Researcher: The target is alpha-galactosidase from Ditrysia, possibly just one domain of it.

Target sequence: MLTILVLLQFFGEVKLLNNGLALTPPMGWMSWGYYMCIVDCDKHRDNCLNEKLILSVVDEFYTKGYQEAGYEYIIIDDCWSEKERSNLGTLVPDHKRFPRGMKYIADYIHSKGLKFGLYTSAGQKTCMGYPGSRNHLELDAKTFASWDVDYVKFDGCFVDEAYLNRGSNSGSSAQKAYVIASAPRQL

Starting minibinder: GELIIESIVKVDGKYYDVLVALDTDDLKIEEIVVYDEDGNEVEVEDPQIFASASIQLSVLFSLN

A model of the two together, with the target as the first chain:
């Protein structure tokens, strides 16, 4: 059985917390830390990345009072979407694993005073091969906004090097910066 | 409302944690904060880190 310590995959700390209006890295729970990309829910009925799992984690956070300690984000990492975009080009939550969609999950999270995060990649694909947000950035941001997502983890898997170098031609100081596929720094 | 976007950015071999706040009505960037590998906030006047984060995020929202 997963213990409370294993369920609390904390990400992000801020050296100068609460200095006013500054943005700080989110603290909370993220699916990758325990469930990664377990998506075969017929085989892994109680241990797959689905709506039931997320709601149970939200209930645990609320019941145990982790919010009072500053752990307020519930984040769904990679592998939440269908393998293909809709015919309108939008990202689509996996219909079997998230049957009521992301807006429903967001509303549930918010009803408990918590915040909701999702994952995407700047590249053509996510690190696990789901649709990335390349060439769909504005559409995907609007989609996330329409679901009342509070936070997006923006990864760098499958980013075309030519795409990254585009920024180097717009200013002298920007030539070697790019989004990368690295382990999250949030605790 | 507000949408916060977090990415890990590599600049000249060092990793930075970049947070961007977007206004969800117009998708304009309202704020950028950058932290270094030690968790220290980097001053926004660092042209290389700030411009790089801004360029990456401007590409995110200006190409749509």
């Amino acid at each position: 059985m997963l213990t409370i310590l294993v369920l609390l995959q904390f990400f992000g700390e801020v050296k100068l917390l609460n200095n006013g209006l500054a943005l700080t890295p989110p603290m909370g729970w993220m699916s990758w830390g325990y469930y990664m990309c377990i998506v075969d829910c017929d085989k892994h009925r109680d241990n797959c990345l689905n709506e039931k799992l997320i709601l149970s984690v939200v209930d645990e956070f609320y019941t145990k009072g982790y919010q009072e300690a500053g752990y307020e984000y519930i984040i769904i990492d990679d592998c939440w979407s269908e393998k293909e975009r809709s015919n309108l080009g939008t990202l689509v939550p996996d219909h079997k694993r998230f049957p009521r969609g992301m807006k429903y999950i967001a509303d549930y999270i918010h009803s408990k005073g918590l915040k909701f995060g999702l994952y995407t990649s700047a590249g053509q694909k996510t690190c696990m091969g789901y649709p990335g947000s390349r060439n769909h950035l504005e559409l995907d941001a609007k989609t996330f906004a329409s679901w009342d997502v509070d936070y997006v983890k923006f990864d760098g898997c499958f980013v075309d090097e030519a795409y990254l170098n585009r920024g180097s031609n717009s200013g002298s100081s920007a030539q070697k910066a790019y989004v990368i596929a690295s382990a999250p720094r949030q605790l | 409302g507000e949408l916060i976007i977090e990415s890990i950015v590599k600049v000249d071999g060092k990793y930075y944690d970049v947070l961007v706040a977007l206004d969800t009505d117009d998708l304009k960037i309202e704020e950028i904060v950058v932290y270094d590998e030690d968790g220290n906030e980097v001053e926004v006047e660092d042209p290389q880190i700030f411009a790089s984060a801004s360029i990456q995020l401007s590409v995110l929202f200006s190409l749509n």

Modeller: All structures here, and the effects of all mutations, are computed predictions rather than measurements.

Researcher: What do D12->Y, E37->D and P47->H do to the binder?

Modeller: Together they are predicted to be harmful. Loop positions 12 and 37 and helix position 47 have no stable target contact before or after. The binder sits differently, but these contacts don't explain why.

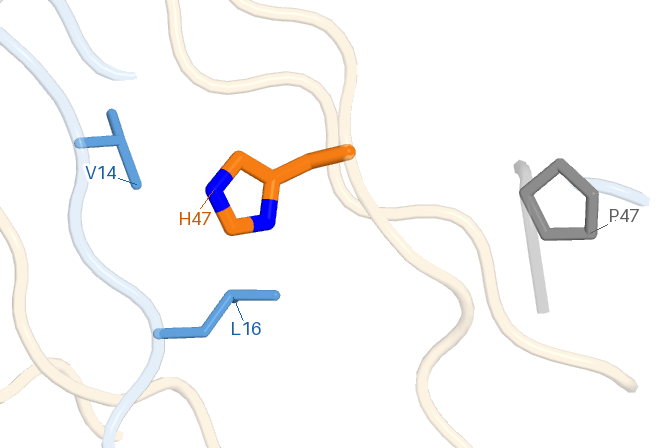
P47->H with target V14 and L16, showing the old side chain in gray, the new in orange and target residues in blue. Throughout, dashed lines are the polar contacts of just the one model drawn; the text counts only contacts that most of the models share.

Researcher: And N40->K, S52->K and L60->N?

Modeller: This variant is predicted to be harmless, with no real gain, so we keep the starting design. Loop position 40 stays off the target, and helix position 52 loses a faint contact with target A177. In the same helix, L60 rests against target L137 and F154, whereas asparagine only grazes L137 and E138. That leucine seems dispensable in this combination.

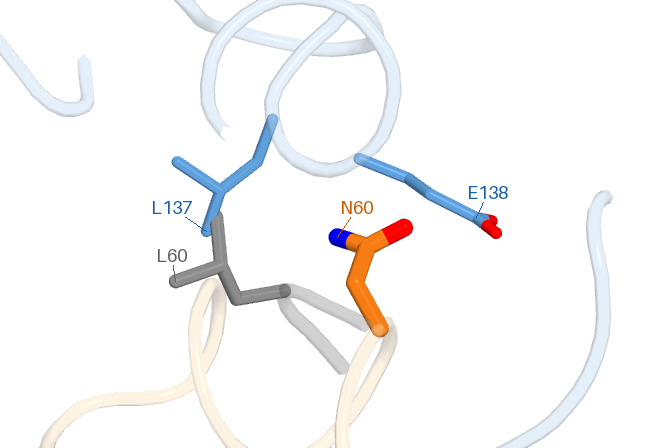
L60->N with target L137 and E138.

Researcher: What about L27->F, Y35->D and L60->V?

Modeller: They are predicted to be very harmful, leaving no reliable binding pose. In the third strand, L27 lies against target E138, A141 and K142, while Y35 touches target P25 and hydrogen-bonds to the L23 backbone. Aspartate probably cannot replace that ring, but with L60 also shortened, no single mutation can be blamed.

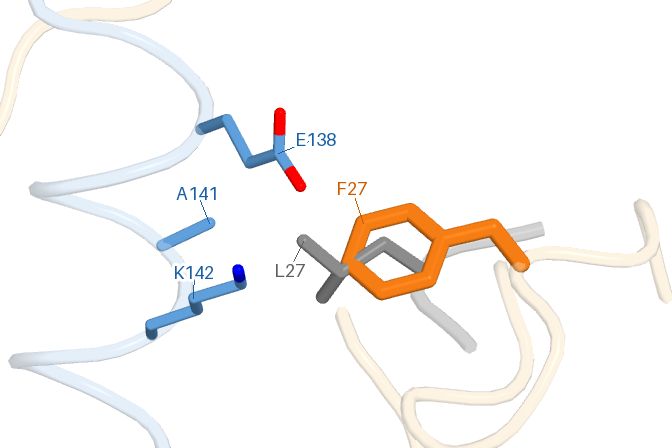
L27->F with target E138, A141 and K142.

Researcher: How do E6->K, E31->L and E37->D fare?

Modeller: These are predicted to be severely harmful, with no dependable placement. E6, in the first strand, hydrogen-bonds to target Y151 and pairs its backbone with target V152 and F154. E31 touches target L23, and E37 has no stable contact. Reversing a charge on the pairing strand is one possible cause.

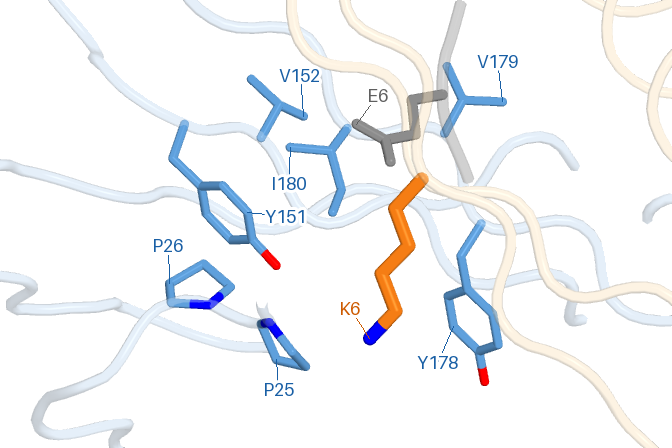
E6->K with target P26, Y151 and V152.

Researcher: What does L19->I do alone?

Modeller: It is predicted to be harmful. Both residues, in the second strand, meet target L23, T24 and P25. Isoleucine branches closer to the backbone, which may explain why the binder shifts. Its I4, S7 and K10 lose packing against target L23, V179 and Y178, respectively.

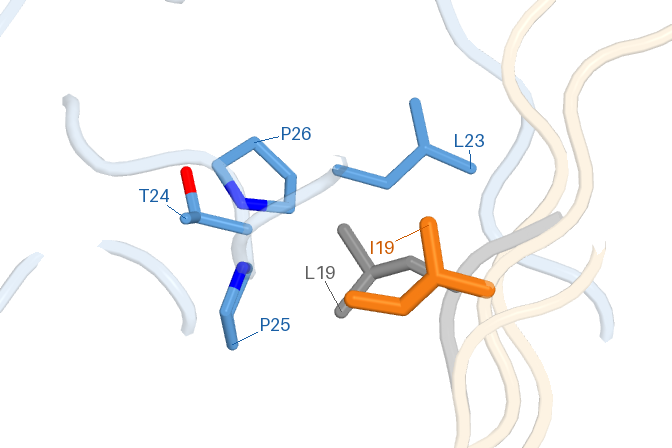
L19->I with target L23, T24 and P25.

Researcher: And L19->I together with E6->H and I49->A?

Modeller: The combination is predicted to be helpful and becomes the best design so far. H6 keeps the glutamate's hydrogen bonds and adds contacts with target P26 and Y178. I19 keeps its neighbours, and helix position 49 stays off the target. Binder S7 gains a hydrogen bond to the target F154 backbone. Since L19->I hurts alone, the gain seems to need one or both of its companions.

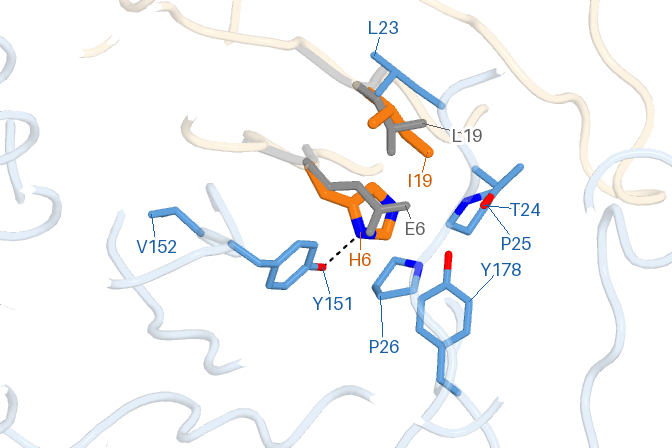
E6->H and L19->I with target L23, P25, P26, Y151 and Y178.

Researcher: From there, what about I19->L, L27->K and D38->P?

Modeller: That variant is predicted to be strongly harmful. L19 keeps the same contacts, and K27 forms a salt bridge with target E138. However, loop position 38 loses its light touch on target K176, and binder D36 and E37 lose backbone hydrogen bonds to that lysine. Proline may distort the loop, though its effect isn't isolated.

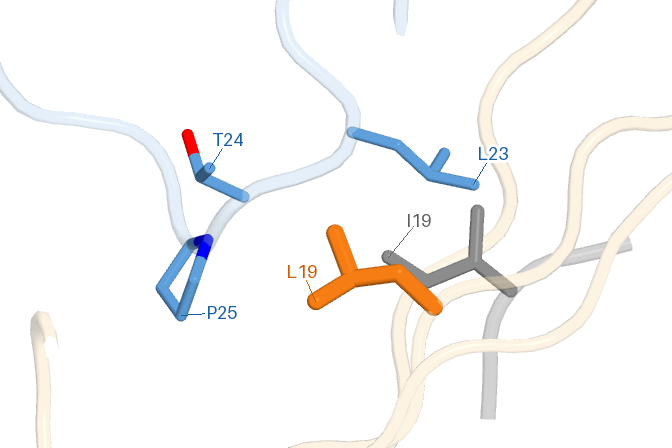
I19->L with target L23, T24 and P25.

Researcher: And L27->P, E37->L and L57->K?

Modeller: They are predicted to be very harmful, and no convincing pose remains. Beforehand, L27 touches target E138, E37 has its backbone bond to target K176, and L57, in the second helix, brushes target F154. Proline lacks a backbone amide hydrogen and could disrupt the strand.

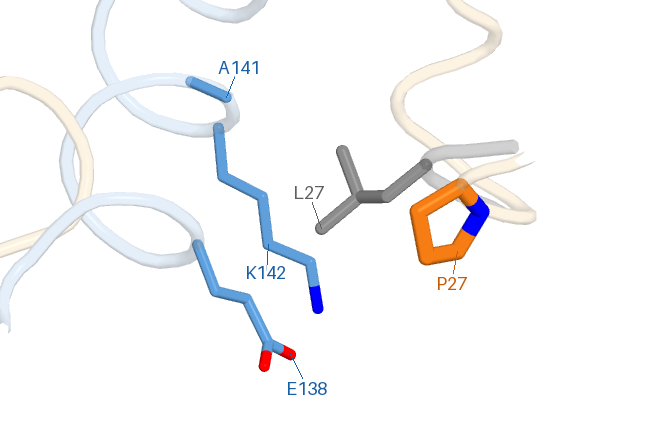
L27->P with target E138, A141 and K142.

Researcher: How about D17->E, E31->D and L63->V?

Modeller: Though chemically conservative, these are predicted to be highly harmful, with the binder's placement becoming uncertain. D17, in the second strand, touches target P25 and forms a salt bridge with K176. E31 meets target L23, and L63, near the binder's end, meets target L137 and E138. Each mutation changes a side chain's reach, which may matter here.

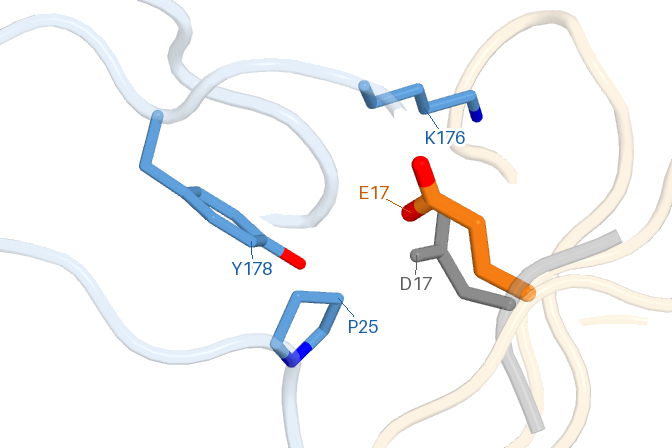
D17->E with target P25, K176 and Y178.

Researcher: What happens with S7->Q, I19->V and L57->K?

Modeller: The set is predicted to be very harmful and gives no trustworthy pose. Glutamine may be too long for S7's hydrogen bond to the target F154 backbone, and valine offers less surface to target L23, T24 and P25. L57->K appears in both this collapse and an earlier one, but never alone.

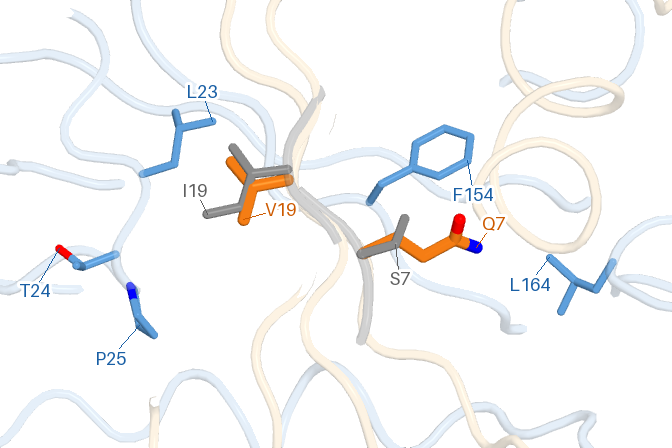
I19->V and S7->Q with target L23, P25 and F154.

Researcher: What about I55->K, in the second helix?

Modeller: It is predicted to be helpful, giving a new best design so far. Like isoleucine, lysine lies against target V159 and D160, but it adds a salt bridge with D160. A carbon chain with a positive tip plausibly suits this pair of hydrophobic and acidic residues.

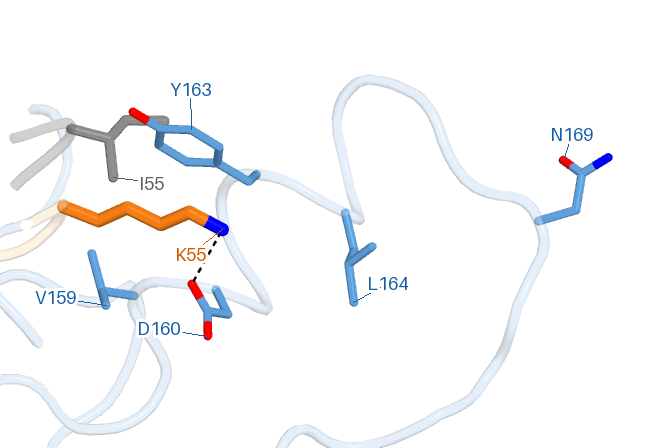
I55->K with target V159 and D160.

Researcher: And next door, Q56->Y?

Modeller: That mutation is predicted to be very harmful. Q56 hydrogen-bonds to the target F154 backbone and lies against F154, D155 and G156. Tyrosine reaches target A122 and V159 but loses the bond, while binder K55 loses its contact with V159. Extra bulk apparently cannot replace a well-placed amide.

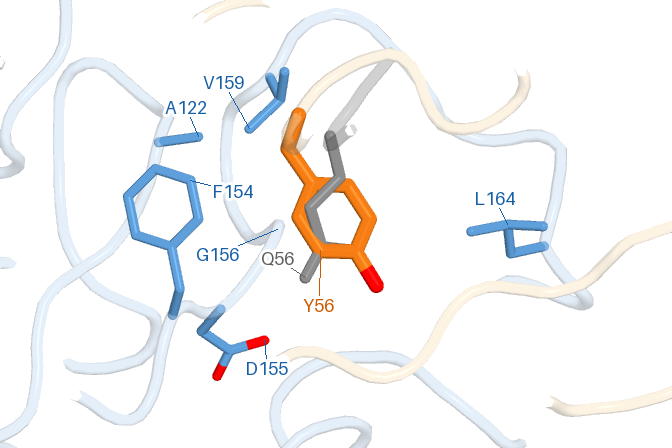
Q56->Y with target A122, F154, D155, G156 and V159.

Researcher: What of V9->P, E30->D and E31->D?

Modeller: The three are predicted to be harmful. Strand positions 9 and 30 have no lasting target contact either way. D31 gains a salt bridge with target K15 and closer contact with L23, so the contacts don't explain the loss. Proline might strain the first strand.

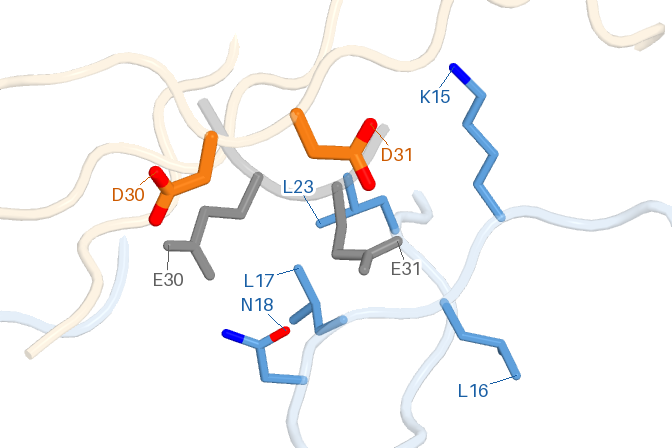
E31->D and E30->D with target K15 and L23.

Researcher: And V9->F alone?

Modeller: It too is predicted to be harmful. Neither side chain holds a target contact. The binder shifts and its S7 gains packing against target F154, which leaves the outcome unexplained.

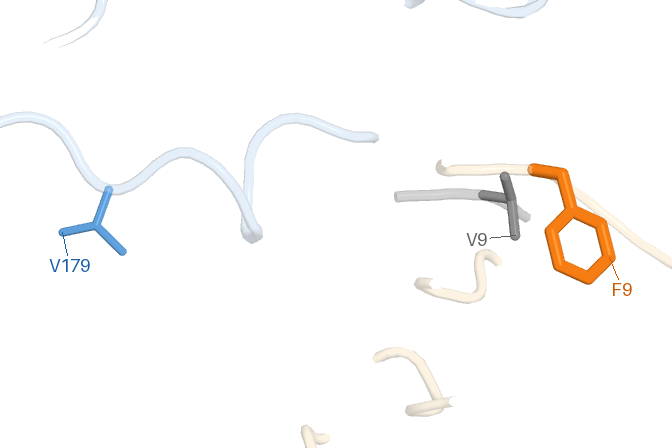
V9->F with target V179.

Researcher: What about H6->E, A21->L and Q48->E?

Modeller: This variant is predicted to be helpful and is kept. The restored E6 retains the strand pairing and the bond to target Y151, touching P26 instead of P25. In the second strand, position 21 loses a faint contact with target L23, while helix position 48 stays off the target. Binder S7 gains packing against target F154, but no single mutation can take the credit.

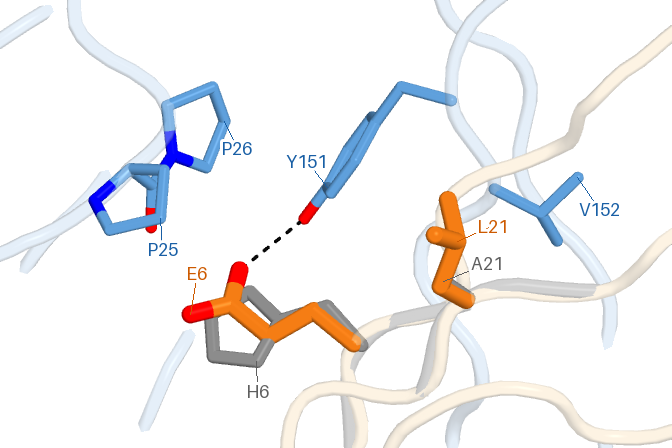
H6->E and A21->L with target P25, P26, Y151 and V152.

Researcher: Which design is best overall?

Modeller: That last variant, which carries L19->I, A21->L, Q48->E, I49->A and I55->K. It is predicted to be far better than the start, with a confidently modelled interface.

Final sequence: GELIIESIVKVDGKYYDVIVLLDTDDLKIEEIVVYDEDGNEVEVEDPEAFASASKQLSVLFSLN

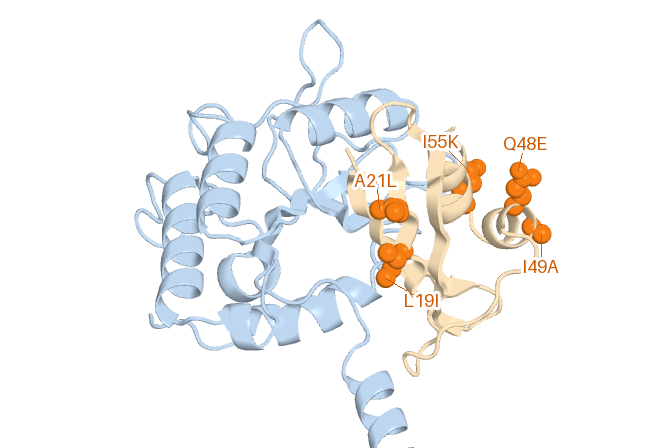
The final complex, with the target pale blue, the binder pale orange and side chains that differ from the start as orange spheres.

Researcher: What does this target want from a binder?

Modeller: The predictions favor a strand that pairs, through binder positions 4 and 6, with the backbone of target D150, V152 and F154. Hydrophobic L3 and I5 pack alongside, glutamate or histidine at 6 bonds to target Y151, and a small serine at 7 bonds to the F154 backbone.

In the binder's second helix, they favor lysine at 55, near target V159 and D160, and glutamine at 56 for another bond to the F154 backbone. Aliphatic side chains at 19, 27, 59, 60 and 63 cover target P25, F154 and the stretch around L137 and E138, although asparagine at 60 is tolerated in one combination.

They argue against tyrosine at 56 and phenylalanine at 9. Less certainly, since these come only in combinations, they disfavor new prolines and lysine at 6 or 57. An added salt bridge is no guarantee of better predicted binding.